# Fitting a nanobody to a YgjP-like metallopeptidase domain

The surface this nanobody covers is a largely hydrophobic patch of helices, bordered by a short loop, on a bacterial YgjP-like metallopeptidase domain-containing protein. Nothing here is measured: the structures are predictions, and every outcome is inferred from them.

Target sequence: MKQEVKTTKQHFKRWTDDEEMRWSVQQWATRMGVKIPNIRFQMMENQWGTMTPSGWLALDPMLLTMPKELGEYVIVHELTHLLAPNHGKIFKLFLYAYMPDWEEREQKLQGYSTPRA

Starting nanobody: QVQLVESGGGLVQAGGSLRLSCAASGSISSRFLMGWYRQAPGKQRELVAAILYNGITDYADSVKGRFTISRDNAKNTVYLQMNSLKPGDTAVYYCNLISWGVTSINEYWGQGTQVTVSS

Backbone model:
Amino acid sequence: MKQEVKTTKQHFKRWTDDEEMRWSVQQWATRMGVKIPNIRFQMMENQWGTMTPSGWLALDPMLLTMPKELGEYVIVHELTHLLAPNHGKIFKLFLYAYMPDWEEREQKLQGYSTPRA
Amino acid sequence: QVQLVESGGGLVQAGGSLRLSCAASGSISSRFLMGWYRQAPGKQRELVAAILYNGITDYADSVKGRFTISRDNAKNTVYLQMNSLKPGDTAVYYCNLISWGVTSINEYWGQGTQVTVSS
Repeated sequence: MKQEVKTTKQHFKRWTDDEEMRWSVQQWATRMGVKIPNIRFQMMENQWGTMTPSGWLALDPMLLTMPKELGEYVIVHELTHLLAPNHGKIFKLFLYAYMPDWEEREQKLQGYSTPRA
Repeated sequence: QVQLVESGGGLVQAGGSLRLSCAASGSISSRFLMGWYRQAPGKQRELVAAILYNGITDYADSVKGRFTISRDNAKNTVYLQMNSLKPGDTAVYYCNLISWGVTSINEYWGQGTQVTVSS
């Protein structure tokens, strides 16, 4: 049985499918001037995405059910690891440069938990 | 390929000022981050200030309001204006360049310039 999480908030953009998210990864990588990573969708317990040393971007498919801006934040966050591996000041400088509202999106994302956890 | 040449270090009394310069030789990508790091004896190297290719800057909390990073695009040179210097600012200051594109990311370091602030 399929079950959609409905939100009461109007005008939040939503993902249509996983191909739209793959396109968004390509667009963000191009904007940031980094290599477009290979993408896999993978359910994860304690994180929404990760970048492997081999250049794979793993994304939790639950992101597809959330407001688009949260998946975009996860994408930009993980692509930023290609520029700055640590979450120090340089990492945050890059995040701010490409996504000035990143802190707001992170806070909203923290309000979600995976149903399998 | 790319060399970074620092200048402007020296000995100064507390409360004084110095201006560091870092010139990048060679061709660099249109996407880059330039900055200054410092390392005092027995301490780890720490970021002091950085400037991104689009002009966005960041500073260590300990230098905000006293230090200013700026850039001369025509000369591929960054500057660090250091005002109201304190003995705790004594360190070797290193210029750093990160330059990237779709095929690679390259990091370059200068050899460092000594800044000594006497009390």

Residues are numbered sequentially along each chain, without an antibody numbering scheme. Every change is in the binder. Each mutant is built on, and compared with, the best design so far, called the working design.

## CDR2 and the neighboring loops

Problem: How does a mutant fare with alanine 50 to glycine in CDR2 and tryptophan 100 to methionine in CDR3?

Solution: It scores far below the starting design and has no reliable binding pose. Ala50 only grazes target Ile90 and Leu93, whereas Trp100 packs against target Leu83 and Phe94 and hydrogen-bonds to the Met32 backbone. Methionine lacks the broad ring and its hydrogen-bond donor, a plausible cause, though either change could contribute.

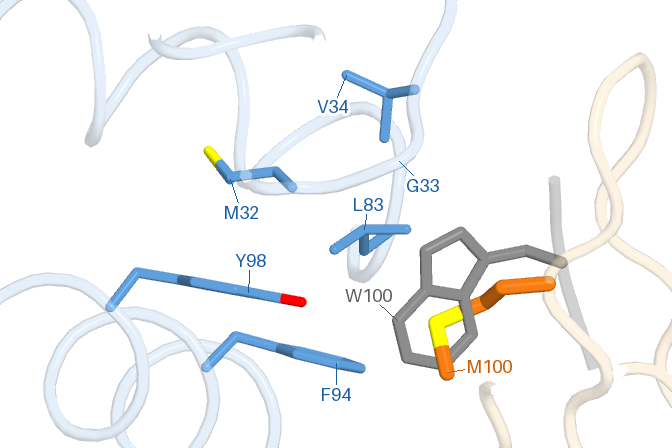
Tryptophan 100 to methionine, overlaid on the earlier pose near target Met32, Leu83 and Phe94, with the old side chain gray, the new one orange and target residues blue. Throughout, dashed lines are the polar contacts of just the one model drawn; only those that persist from model to model count as bonds in the text.

Problem: What does threonine 57 to phenylalanine do in CDR2?

Solution: The change is predicted to be beneficial, and this mutant becomes the working design. Both side chains merely brush target Leu93, and binder Asp58 stops packing on that leucine. The contacts do not explain the gain.

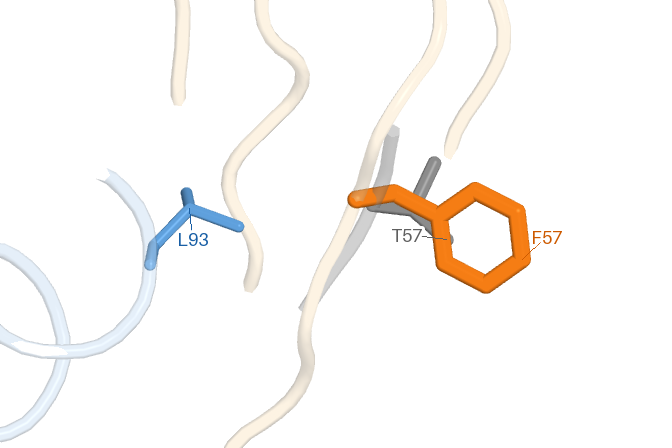
Threonine 57 to phenylalanine beside target Leu93.

Problem: What is the effect of leucine 33 to phenylalanine in CDR1?

Solution: The calculation strongly disfavors it. The ring keeps leucine's contacts with target Ile90 and Phe94 and adds Leu93, which binder Leu52 now also reaches. However, binder Asp58 loses its salt bridge to target Lys89. The extra bulk may disturb the surrounding fit.

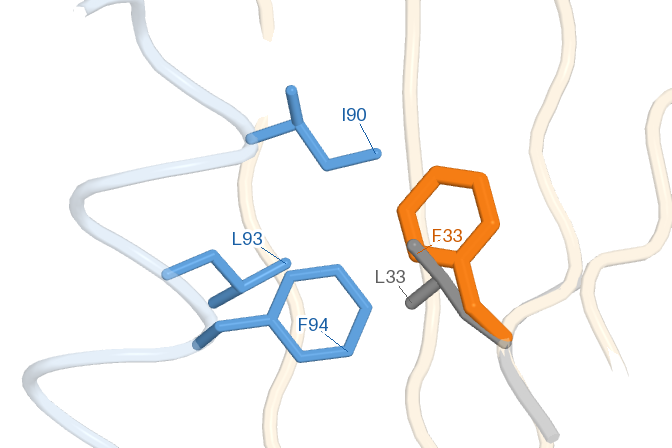
Leucine 33 to phenylalanine with target Ile90, Leu93 and Phe94.

Problem: What if leucine 33 to phenylalanine is paired with tyrosine 53 to tryptophan in CDR2?

Solution: The pair is predicted to be highly deleterious, and no dependable pose emerges. Leu33's packing and Tyr53's hydrogen bond to target Tyr98 are both at stake. Since Phe33 is costly alone, this says little about Trp53.

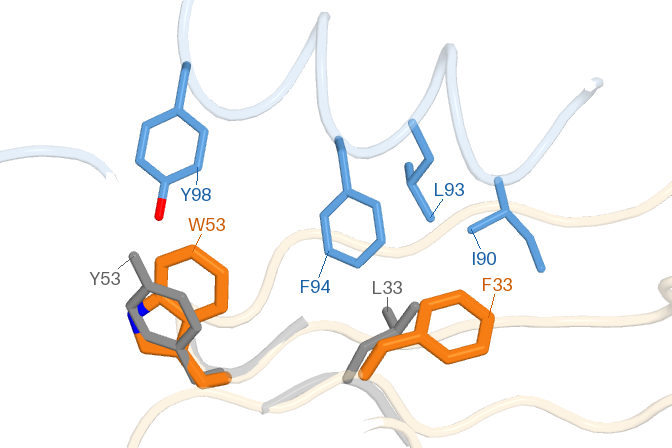
Leucine 33 to phenylalanine and tyrosine 53 to tryptophan near target Ile90, Leu93, Phe94 and Tyr98.

Problem: In CDR3, how do tryptophan 100 to aspartate and isoleucine 105 to leucine perform together?

Solution: They score far below the working design, with the pose left uncertain. Ile105 only skims target Leu82 and Leu83, and leucine is chemically similar. The likelier cause is a small, charged aspartate where Trp100 covers target Leu83 and Phe94, although neither change is tested alone.

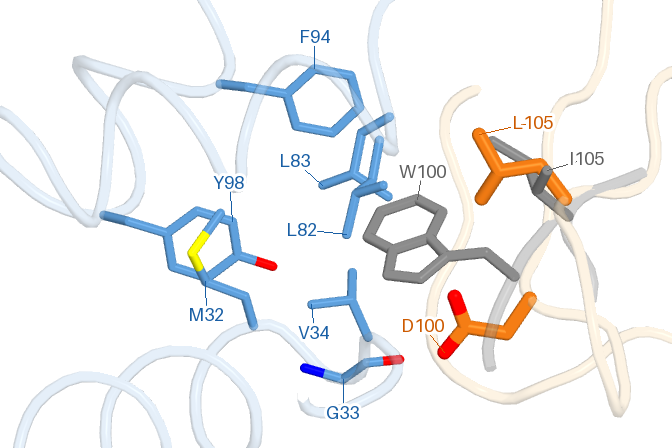
Tryptophan 100 to aspartate and isoleucine 105 to leucine, overlaid on the earlier pose near target Leu82, Leu83 and Phe94.

## Along the helix at target residues 89 to 98

Problem: What follows from phenylalanine 57 to glutamate in CDR2?

Solution: This mutant scores below the working design. The light touch on target Leu93 disappears, and Glu57 finds no steady partner. Binder Leu33 and Asp58 gain packing on Leu93, and binder Lys64 no longer sits near the like-charged target Lys89, but these do not compensate. This position may prefer a nonpolar side chain.

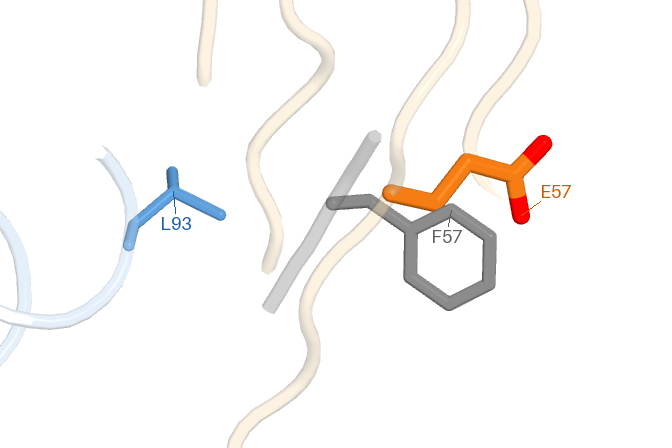
Phenylalanine 57 to glutamate beside target Leu93.

Problem: How is isoleucine 56 to tryptophan, also in CDR2, judged?

Solution: It is heavily disfavored by the calculation. Tryptophan still packs on target Tyr96 and Ala97, but the pose shifts. Binder Leu33 and Leu47 trade target Ile90 for Leu93, binder Leu52 leaves target Phe94, and binder Arg31 gains a hydrogen bond to the target Thr30 backbone. The double ring may be too large for the original arrangement.

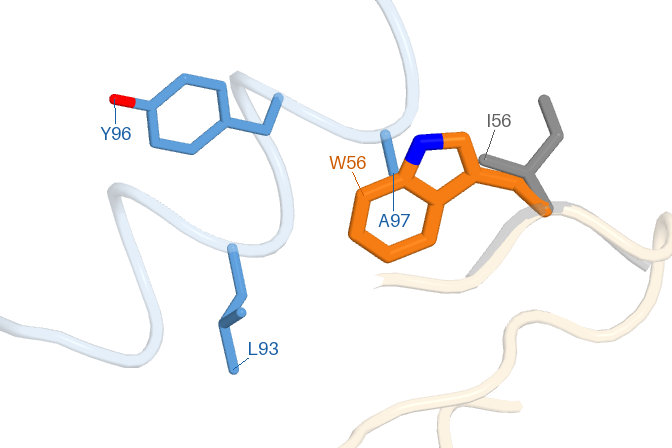
Isoleucine 56 to tryptophan near target Leu93, Tyr96 and Ala97, with the old binder overlaid on the new pose.

Problem: What comes of alanine 50 to arginine with tyrosine 53 to phenylalanine, both in CDR2?

Solution: The predicted effect is severely deleterious, and the binder cannot be placed reliably. Arginine brings length and charge where alanine grazes target Ile90 and Leu93. Phenylalanine lacks a hydroxyl to maintain Tyr53's hydrogen bond with target Tyr98. Either could be responsible.

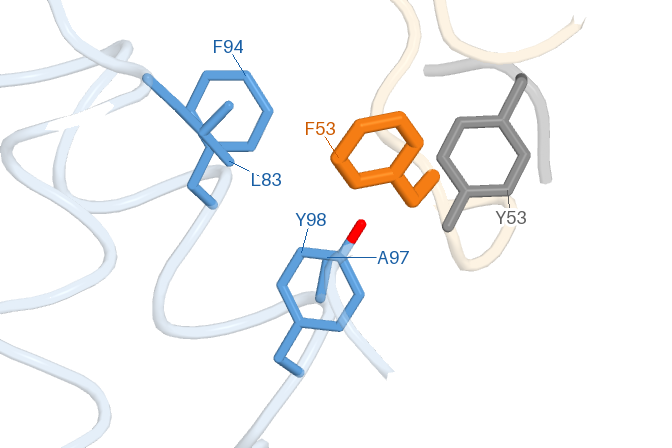
Tyrosine 53 to phenylalanine, overlaid on the earlier pose near target Phe94, Ala97 and Tyr98.

## The target's loop and the adjoining hydrophobic patch

Problem: How does leucine 33 to valine in CDR1 combine with valine 102 to serine in CDR3?

Solution: The mutant scores well below the working design. Ser102 preserves the backbone-to-backbone hydrogen bond with target Gly33, while the shorter Val33 keeps target Phe94 but loses Ile90. Binder Leu52 gains packing on target Leu93, and binder Asp61 a salt bridge to target Lys89. Given the Phe33 result, leucine's size may suit this spot, though serine could share the blame.

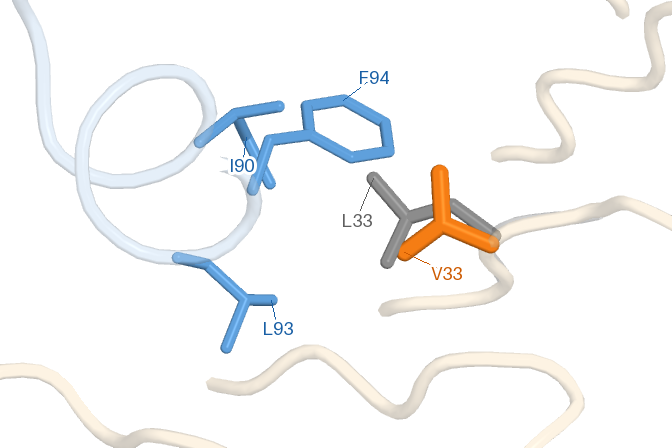
Leucine 33 to valine with target Ile90, Leu93 and Phe94.

Problem: What happens with arginine 31 to phenylalanine in CDR1 and glycine 101 to asparagine in CDR3?

Solution: The calculation strongly disfavors the pair and settles on no trustworthy pose. Binder Arg31 hydrogen-bonds to the backbone of target Arg31 and packs on target Met32 and Gly33. Gly101 lies lightly against target Gly33 and Val34, where a side chain might crowd the loop. The two effects cannot be separated.

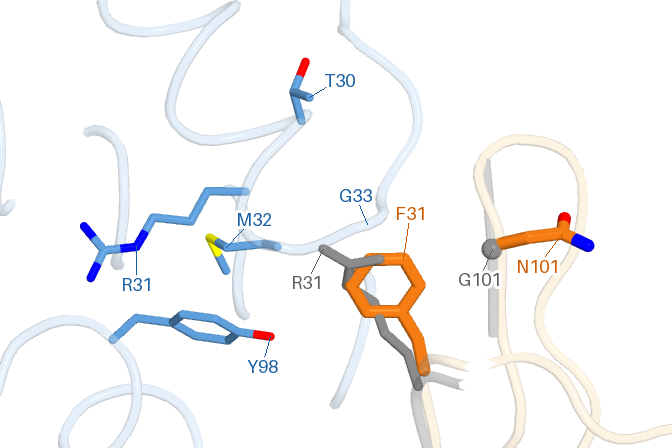
Arginine 31 to phenylalanine and glycine 101 to asparagine near target Arg31, Met32 and Gly33.

Problem: Where does a mutant stand with leucine 52 to aspartate in CDR2 and tryptophan 100 to glycine?

Solution: It scores far lower and lacks a credible pose. Both original side chains pack on target Phe94. Replacing one with a charge and removing the other probably strips that ring of much of its nonpolar cover.

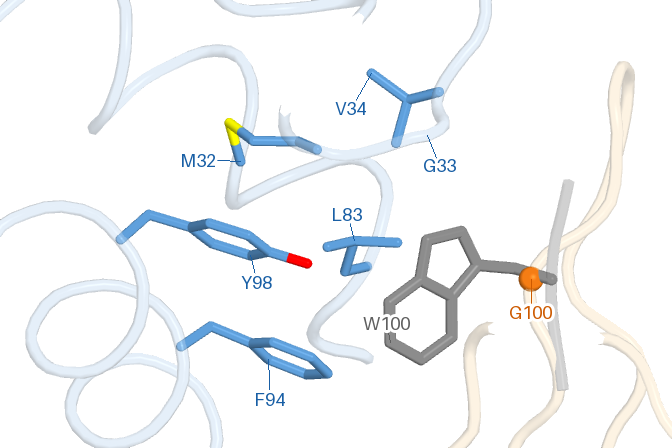
Tryptophan 100 to glycine, overlaid on the earlier pose near target Met32, Leu83 and Phe94.

Problem: What about tyrosine 59 to aspartate in CDR2 alongside tryptophan 100 to methionine?

Solution: This is predicted to be very deleterious, with no clear pose. Tyr59 hydrogen-bonds to target Lys89 through its own backbone, which aspartate could in principle also do. Both Met100 mutants fare badly, pointing toward the loss of tryptophan without proving it.

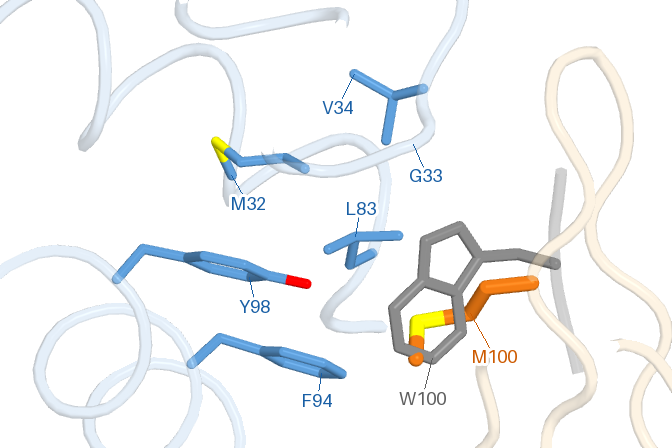
Tryptophan 100 to methionine, overlaid on the earlier pose near target Met32, Leu83 and Phe94.

Problem: How do tryptophan 100 to serine and valine 102 to glutamine affect CDR3?

Solution: Together they are sharply disfavored, and the pose is unresolved. Val102 bonds to target Gly33 through its backbone, which glutamine retains. Serine, however, cannot span target Leu83 and Phe94 as tryptophan does, making it the likelier cause.

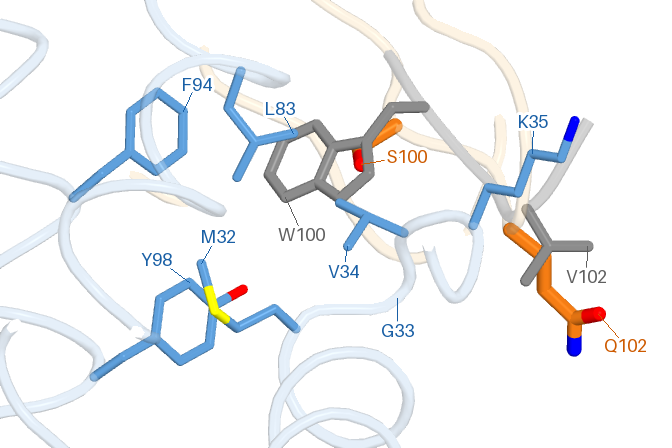
Tryptophan 100 to serine and valine 102 to glutamine, overlaid on the earlier pose near target Gly33, Leu83 and Phe94.

## Around target Phe94 and the rim of the site

Problem: What does leucine 52 to arginine do in CDR2?

Solution: Alone, it scores far below the working design, and no convincing pose remains. Leu52 packs on target Phe94. Arginine here, like aspartate earlier, probably forces a charge into a spot that needs a nonpolar partner.

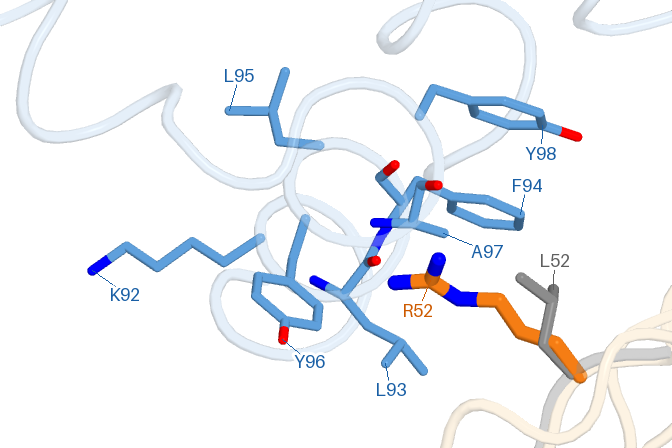
Leucine 52 to arginine, overlaid on the earlier pose near target Leu93, Phe94 and Ala97.

Problem: How does isoleucine 56 to phenylalanine compare in CDR2?

Solution: It is predicted to be neutral, so Ile56 stays. Phenylalanine packs on the same target residues, Tyr96 and Ala97, and binder Asp61 gains a salt bridge to target Lys89 with no net benefit. There appears to be room for a single ring, though not for tryptophan.

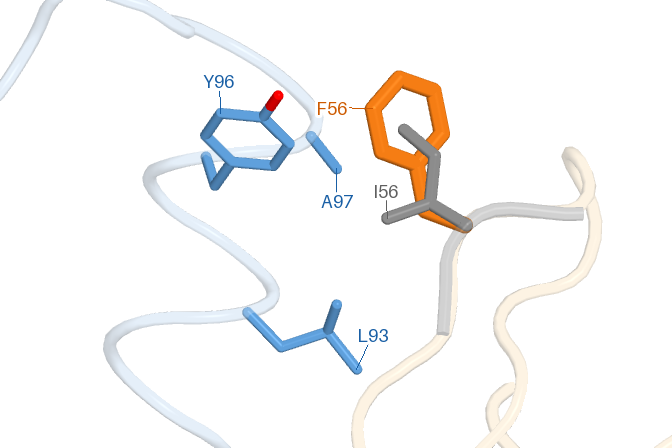
Isoleucine 56 to phenylalanine with target Leu93, Tyr96 and Ala97.

Problem: What results from arginine 31 to asparagine in CDR1 with aspartate 58 to glutamate in CDR2?

Solution: The calculation favors this mutant, which becomes the working design. Asn31 gives up the hydrogen bond to the target Arg31 backbone and only brushes target Met32 and Gly33. Glu58 packs on target Lys89 and Leu93 in place of Asp58's salt bridge, and binder Asp61 now pairs with that lysine. Glutamate's longer reach may help, but neither change can be credited alone.

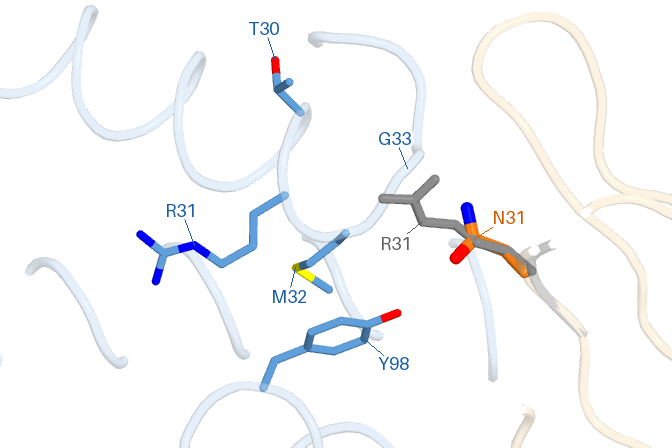
Arginine 31 to asparagine near target Arg31, Met32 and Gly33.

Problem: How do isoleucine 98 to leucine and valine 102 to proline fare in CDR3?

Solution: The pair scores above the working design, and both changes are kept. Ile98 only grazes target Leu83, whereas Leu98 packs on both Leu83 and Phe94. Pro102 loses the backbone hydrogen bond to target Gly33 and rests lightly along Gly33, Val34 and Lys35. Fuller packing, a stiffer loop or both could explain the gain.

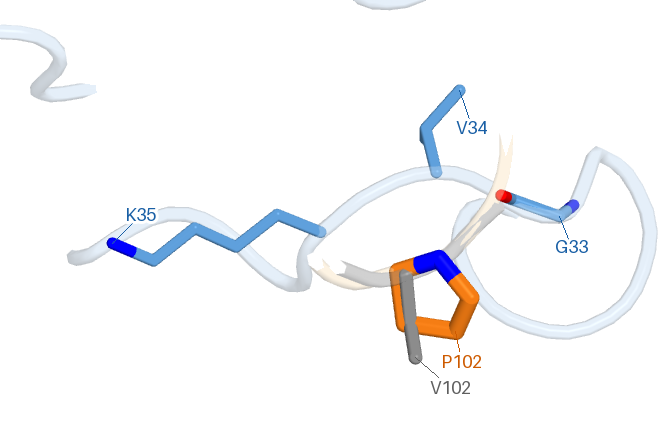
Valine 102 to proline beside target Gly33, Val34 and Lys35.

## What the target asks of a binder

The best design carries Asn31, Phe57, Glu58, Leu98 and Pro102. It scores far above the start, and its interface is predicted with confidence.

Final nanobody: QVQLVESGGGLVQAGGSLRLSCAASGSISSNFLMGWYRQAPGKQRELVAAILYNGIFEYADSVKGRFTISRDNAKNTVYLQMNSLKPGDTAVYYCNLLSWGPTSINEYWGQGTQVTVSS

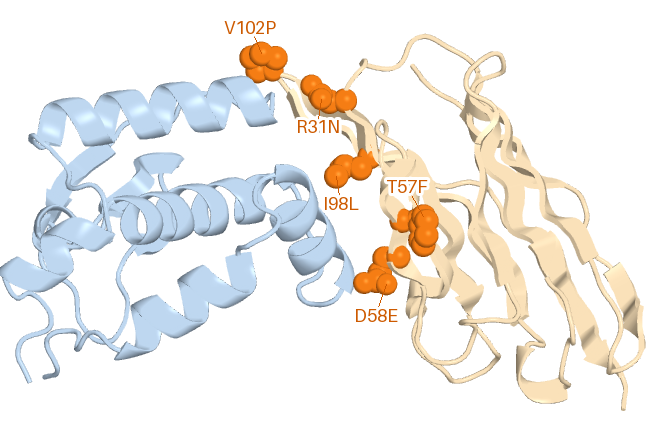
The final complex, with the target pale blue, the binder pale orange and side chains that differ from the start as orange spheres.

The predictions favor closely fitted hydrophobic side chains around target Phe94, supplied by binder Leu33, Leu52, Leu98 and Trp100. Trp100 also covers target Leu83 and hydrogen-bonds to the Met32 backbone. Every mutant lacking it fares badly, though each carries a second change. Binder Leu33 and Leu47 cover target Ile90, Ile105 meets target Leu82, and isoleucine or phenylalanine at 56 suits target Tyr96 and Ala97. Phenylalanine is the best residue tried at 57, for unclear reasons.

At the rim, the favored design keeps binder Tyr53 hydrogen-bonded to target Tyr98 and places the acidic Glu58 and Asp61 by target Lys89. It does without the hydrogen bonds that binder Arg31 and Val102 make in earlier designs.

The calculations argue against a charge at binder position 52, glutamate at 57, tryptophan at 56, resizing Leu33 and replacing Trp100. An added contact or salt bridge does not by itself signal better predicted binding; the fit across the hydrophobic patch appears to matter more.